Substitutions in a minibinder against a Meloidogyne HMG box protein

The target was an HMG box domain-containing protein from Meloidogyne.

Target sequence: MMPSTSDESKENSNPNNEQQINKYAPRQPWSDYFIWLQENMQKFIDKYGKIDYLRHAITEWQNMPVKEKLIWTKKSEKDKRRYQREVVEYYKLKYQNVEEQVE

Starting minibinder: MSRKLRRLVRIVRIYARIFLGNNDYFRRRIERAEEDEDEDALYRIAMRILRNNGLTPTALRFVDEFVEALAEDDDD

Modelled complex:
């Protein structure tokens, strides 16, 4: 059964390097839109400027064919699995700490 | 503090609460950006909020409000 809290962090090296080890909850997974935006942000900034580029990027994404979006959706699913692994480790630490505090 | 910065702080606070709840880390980050009058920090916080969420109607309103505020001329 999952614990009720989502706060998670630990500070330790992780062999697969996808896990962030610190005292805080793991970072939330990125959406497919934002993974795509990160890969394309500079060209939108170069074309539309630092202020307006985001509206243009959103419009382009919304008009993107679903088949083309799948590349980014798959990357987002990979990041979601990273998050799920890190959340499990975070709750293991919290469960251990709760048991230690019962004295 | 400029009118533009006050508006940016208000927008980021509202949407941080909507998307992140009572997150002390981000609340303090916003407070520090306000104290330092650090517009770039507010921009980075806004992008952090948006990247972790889909393009829901709420996220689109946040984008519209934030971009409109960024486009204002800074009046002293």

All structures and binding effects described here were predicted by a model, and none is an experimental finding.

1. The first variant made the substitution N52S in a binder loop, where the asparagine had rested against target Q28. It was predicted to be beneficial and became the current lead. S52 hydrogen-bonded to the backbone of target P29, so the shorter side chain probably placed its polar group better for this target loop.

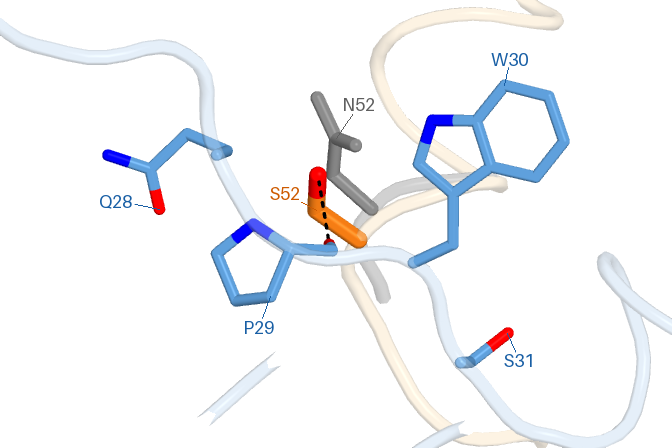
N52S beside target Q28, P29, W30 and S31, with the old side chain gray, the new one orange and target residues blue. In every panel, a dashed line is a polar contact in that particular model; some don't hold up in repeat predictions, and the text doesn't count them.

2. Y43F and L70R changed a tyrosine that hydrogen-bonded to target Y53 and a leucine that lay against target I51. The pair was predicted to be deleterious and was dropped. F43 met target Y53 without the hydrogen bond, and R70 only grazed target K50 and I51. Either the missing hydroxyl or the reduced hydrophobic contact could have been responsible.

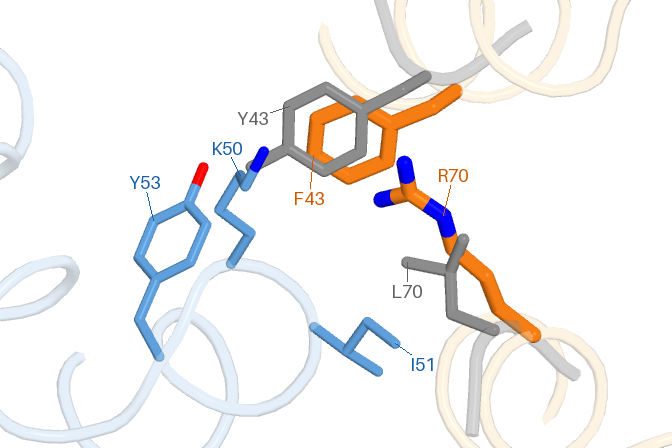
Y43F and L70R with target K50, I51 and Y53.

3. Y43R replaced the same tyrosine, while R51A shortened a residue lying against target W30 and F34. Predicted to be beneficial, this variant became the current lead. R43 hydrogen-bonded to the backbone of target K50, and A51 kept both the F34 contact and a main-chain hydrogen bond with target S31. The bond to target Y53 was evidently dispensable here, although neither substitution could be credited alone.

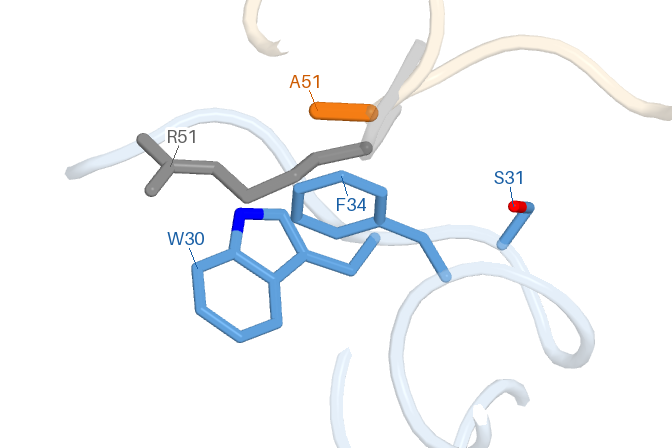
R51A with target W30, S31 and F34.

4. N53Q, V67T and E72M came next. Binder N53 had brushed target S31, V67 had sat against target I51 and R55, and E72 had no lasting contact. The prediction was beneficial, and all three were carried forward. Q53 formed a backbone hydrogen bond to target S31, T67 kept valine's partners, and M72 stayed free; binder A51 also gained contact with target W30. A better fit along the target loop may have contributed.

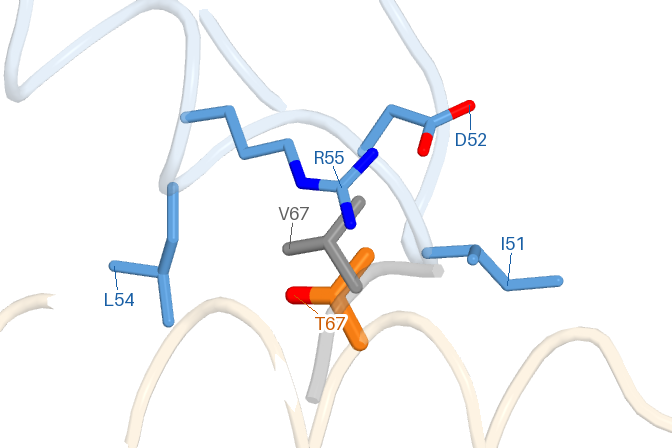
V67T with target I51, D52, L54 and R55.

5. R29I and R44M altered positions without stable target contacts, and L50F enlarged a leucine that skimmed target F34. The combination was predicted to be deleterious, so the current lead stood. F50 reached target Y33, F34 and L54, but these added contacts did not explain the result. The ring may have crowded the site, or losing the arginines may have mattered.

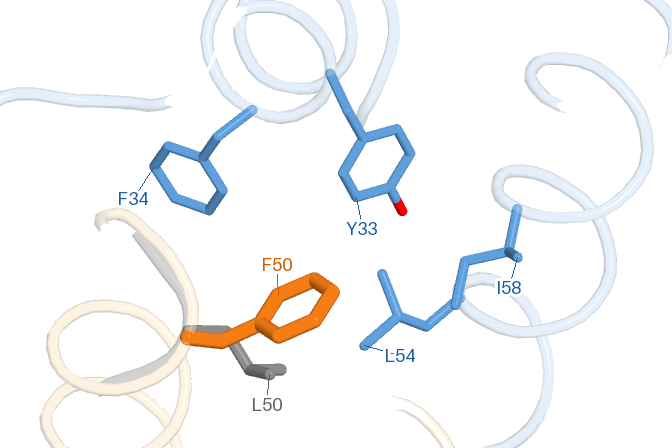
L50F with target Y33, F34, L54 and I58.

6. R43Y, A51R and T67V restored three starting residues. R43 had touched target K50; A51, target W30, S31 and F34; and T67, target I51 and R55. The predicted effect was strongly deleterious, and the variant was discarded. Y43 regained its hydrogen bond to target Y53, R51 kept alanine's partners, and V67 added target L54. The contacts offered no clear cause, although the direction agreed with variants 3 and 4.

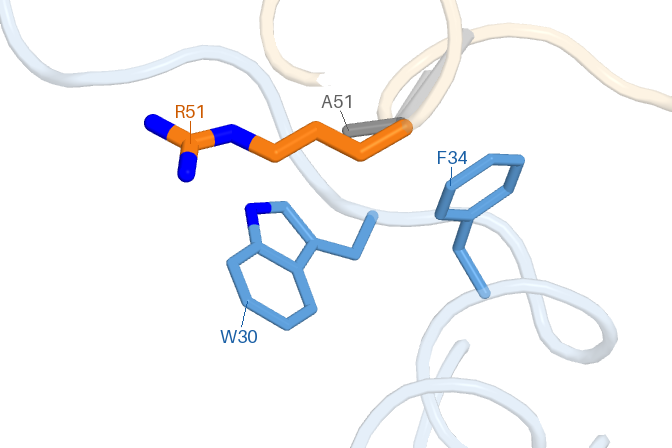
A51R with target W30 and F34.

7. R43Q, S52Y and L70W replaced residues that respectively contacted target K50, lightly touched target Q28 through S31, and leaned on target I51. This set was predicted to be strongly deleterious and was not kept. The binder could not be placed reliably on the target. The two large aromatic side chains may have been hard to accommodate.

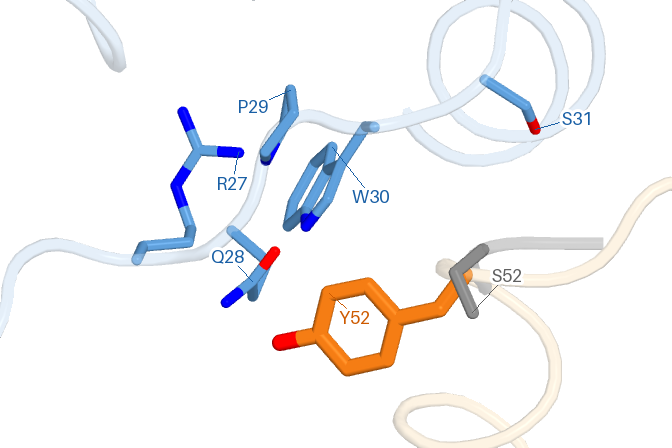
S52Y with target R27, Q28, P29, W30 and S31.

8. F26I changed a residue in binder helix 2 that had no persistent target contact. It was predicted to be neutral, and F26 stayed. I26 made no lasting contact either, consistent with a position outside the interface.

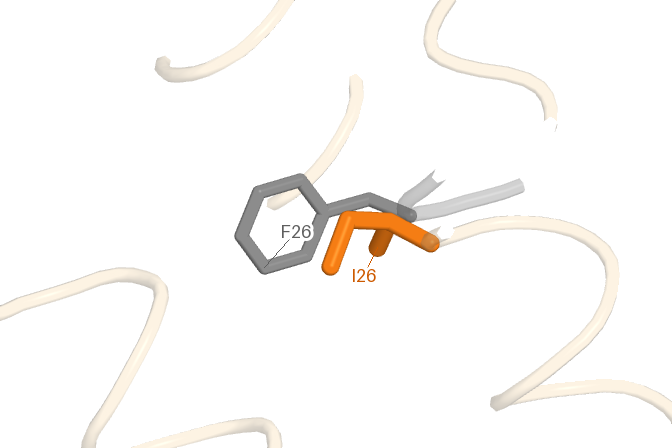
F26I, with no target residue near enough to be drawn.

9. A51Q, D64L and T67A were tried together. A51 had met target W30, S31 and F34, D64 had formed a salt bridge with target R55, and T67 had touched target I51 and R55. The prediction was strongly deleterious, leaving the current lead in place. No dependable bound arrangement emerged. Leucine cannot form a salt bridge, which made D64L one of several plausible causes.

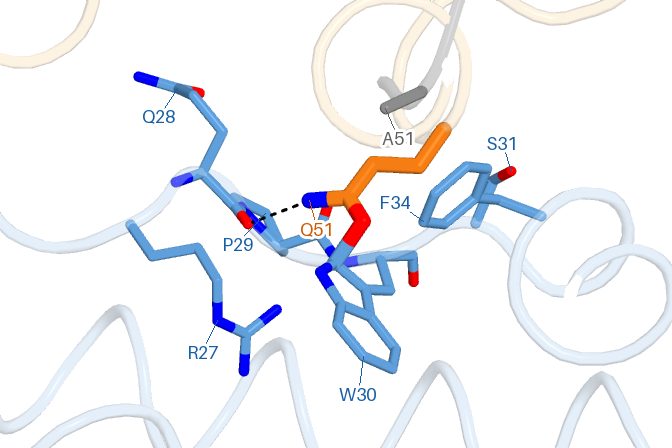
A51Q with target R27 through S31 and F34.

10. V63Q put an amide in binder helix 4, where valine had nestled against target L54 and I58. This single substitution was predicted to be strongly deleterious and was rejected. The complex could not be modelled with confidence. A longer, polar side chain probably suited this hydrophobic patch poorly, since burying an amide without hydrogen-bond partners is costly.

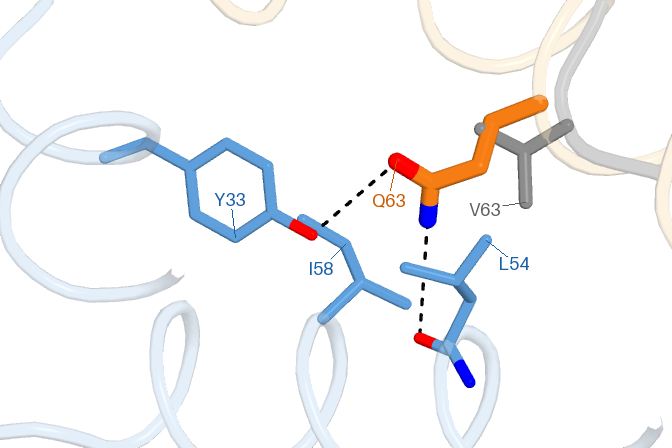
V63Q with target Y33, L54 and I58.

11. R44D reversed a charge that had no steady target partner, and D64L replaced the aspartate paired with target R55. Together they were predicted to be strongly deleterious, and neither was retained. The binder's position was again uncertain. Sharing D64L with variant 9 suggested that the salt bridge mattered, but that substitution was never tested alone.

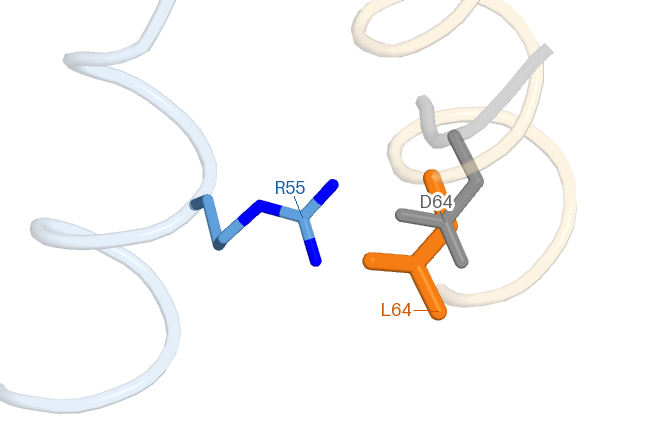
D64L with target R55.

12. M47L, A51V and S52W changed a methionine touching target F34, L37 and L54, an alanine against target W30, S31 and F34, and a serine skimming target Q28 through S31. The variant was set aside after a strongly deleterious prediction, with no reliable binding geometry. Extra bulk at binder positions 51 and 52 may have obstructed the target loop.

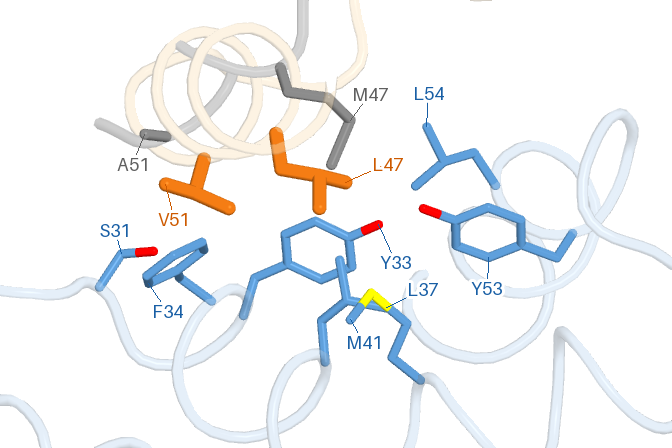
M47L and A51V with target residues including S31, F34, L37 and L54.

13. R48E, A51Q and L55P altered an arginine without lasting target contact, the same alanine, and a loop leucine resting on target Y33 and I58. These were predicted to be strongly deleterious and were not adopted. New contacts could not be assigned confidently. Proline might have distorted the binder loop or removed useful packing, though the other substitutions could also have contributed.

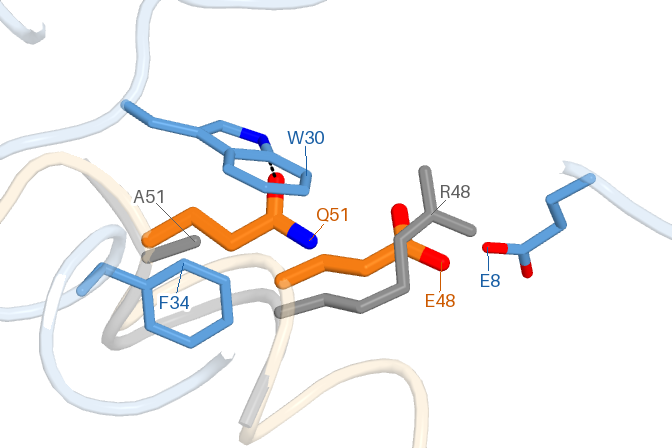
A51Q and R48E with target E8, W30 and F34.

14. M47L was combined with R48Q and G54P. Of the old residues, only M47 had steady partners: target F34, L37 and L54. This variant was predicted to be beneficial and became the current lead. L47 retained target F34 and L54, while Q48 and P54 made no lasting contacts. Binder S52 regained its bond to target P29, but Q53 lost its bond to target S31 and L55 left target I58. Proline may have stiffened the loop in a useful shape, although its effect was not isolated.

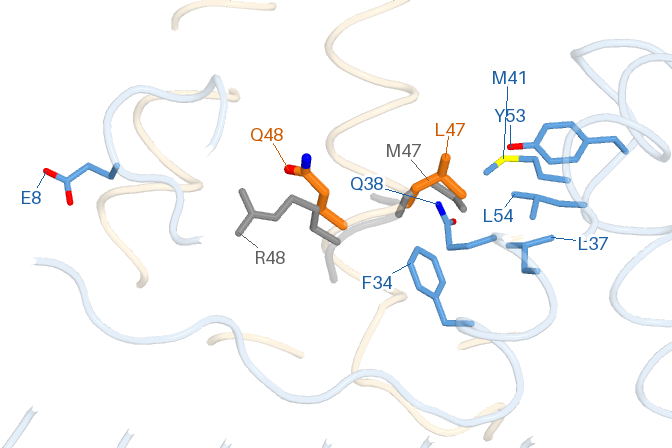
M47L and R48Q with target residues including E8, F34, L37 and L54.

15. D24P, E68D and D73P replaced two aspartates without stable target contacts and a glutamate salt-bridged to target R55. The predicted effect was neutral, so the current lead was unchanged. None of the new residues engaged the target steadily. The E68 bridge thus seemed dispensable, perhaps because binder D64 was still available to target R55.

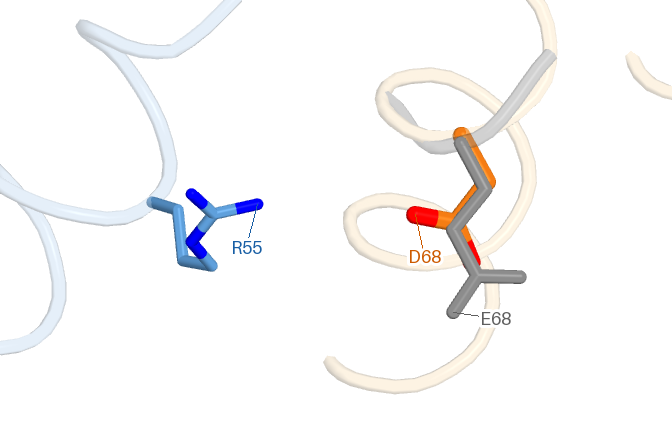
E68D with target R55.

16. R29L removed a charge from binder helix 2 at a position with no regular target partner. It was predicted to be neutral and was not carried forward. L29 also stayed clear of the target. Binder A51, L55 and V63 gained contacts with target S31, I58 and L54, respectively, apparently to little effect.

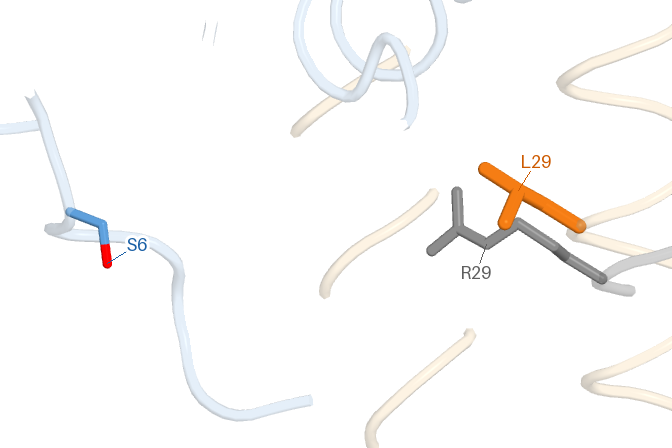
R29L with target S6.

17. L47F introduced a ring where leucine had fitted against target F34 and L54. The prediction was strongly deleterious, and leucine stayed. F47 touched target F34, L37 and M41 but not L54, which binder V63 now contacted. Binder R43 lost its packing against target K50, and S52 its bond to target P29. Because methionine had also reached target L37, the likelier problem was a rigid, bulky ring shifting the interface.

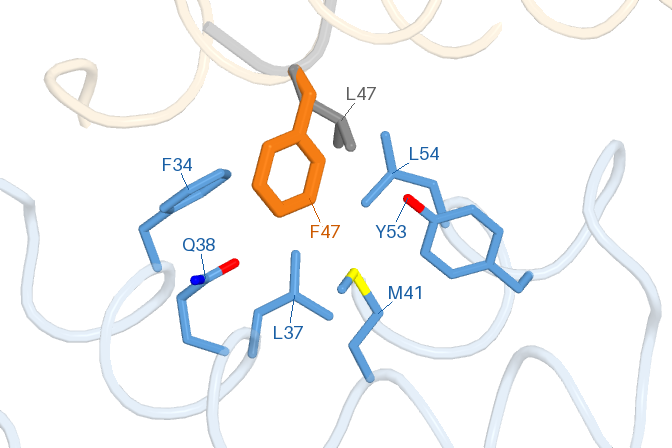
L47F with target F34, L37, Q38, M41, Y53 and L54.

18. A51Q and T67A replaced the alanine contacting target S31 and F34 and the threonine contacting target I51 and R55. The pair was predicted to be strongly deleterious and was dropped. Q51 kept alanine's contacts and added packing and a hydrogen bond with target W30, while A67 lost target I51. Either extra bulk at binder position 51 or reduced packing at 67 could have been the cause. Variant 9 therefore could not be blamed on D64L alone.

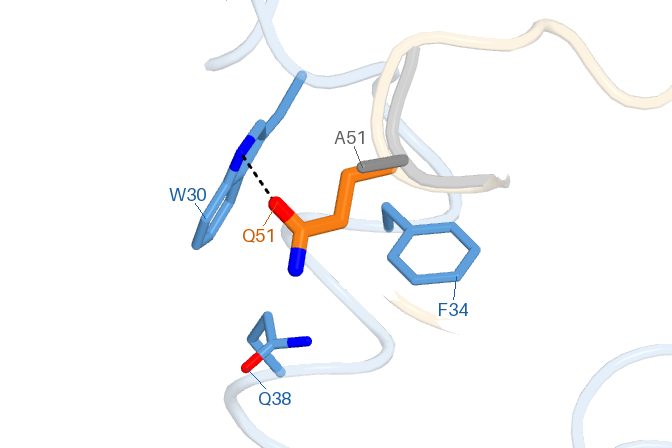
A51Q with target W30, F34 and Q38.

The best design overall was variant 14, predicted to be a large improvement on the start, with a confidently modelled interface. It carried Y43R, M47L, R48Q, R51A, N52S, N53Q, G54P, V67T and E72M.

Final sequence: MSRKLRRLVRIVRIYARIFLGNNDYFRRRIERAEEDEDEDALRRIALQILASQPLTPTALRFVDEFTEALAMDDDD

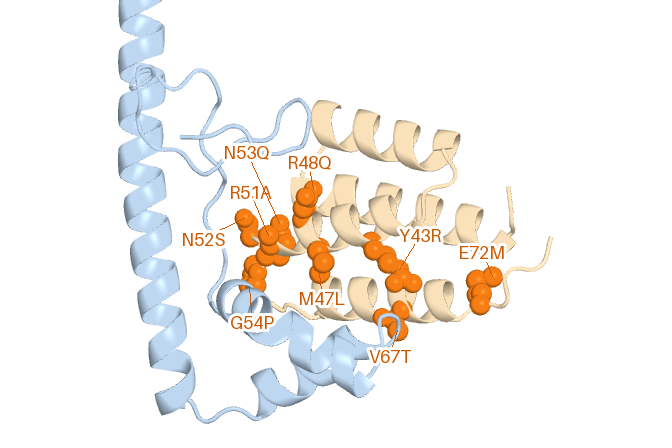
The final complex, with the target pale blue, the binder pale orange and side chains that differ from the start as orange spheres.

For this target, the predictions favored moderately sized hydrophobic side chains at the center of the interface: binder L47 against target F34 and L54, L55 against target Y33, L60 and V63 against target I58, and L70 against target I51. Along the target loop they favored small residues, with binder A51 and S52 hydrogen-bonding to the backbone of target S31 and P29.

Acidic binder residues met the target's basic ones: D40 paired with target K50, and D64 and the apparently dispensable E68 with target R55. Binder R43, despite lying near the like charge of target K50, and T67, against target I51 and R55, were favored only as parts of combinations.

The clearest things to avoid were phenylalanine at binder position 47 and glutamine at 63, each predicted to be strongly deleterious alone. Combined substitutions also argued, less directly, against enlarging positions 50 to 52, placing proline at 55, removing the acid at 64, trimming 67 to alanine, or replacing L70 with a charged or bulky residue.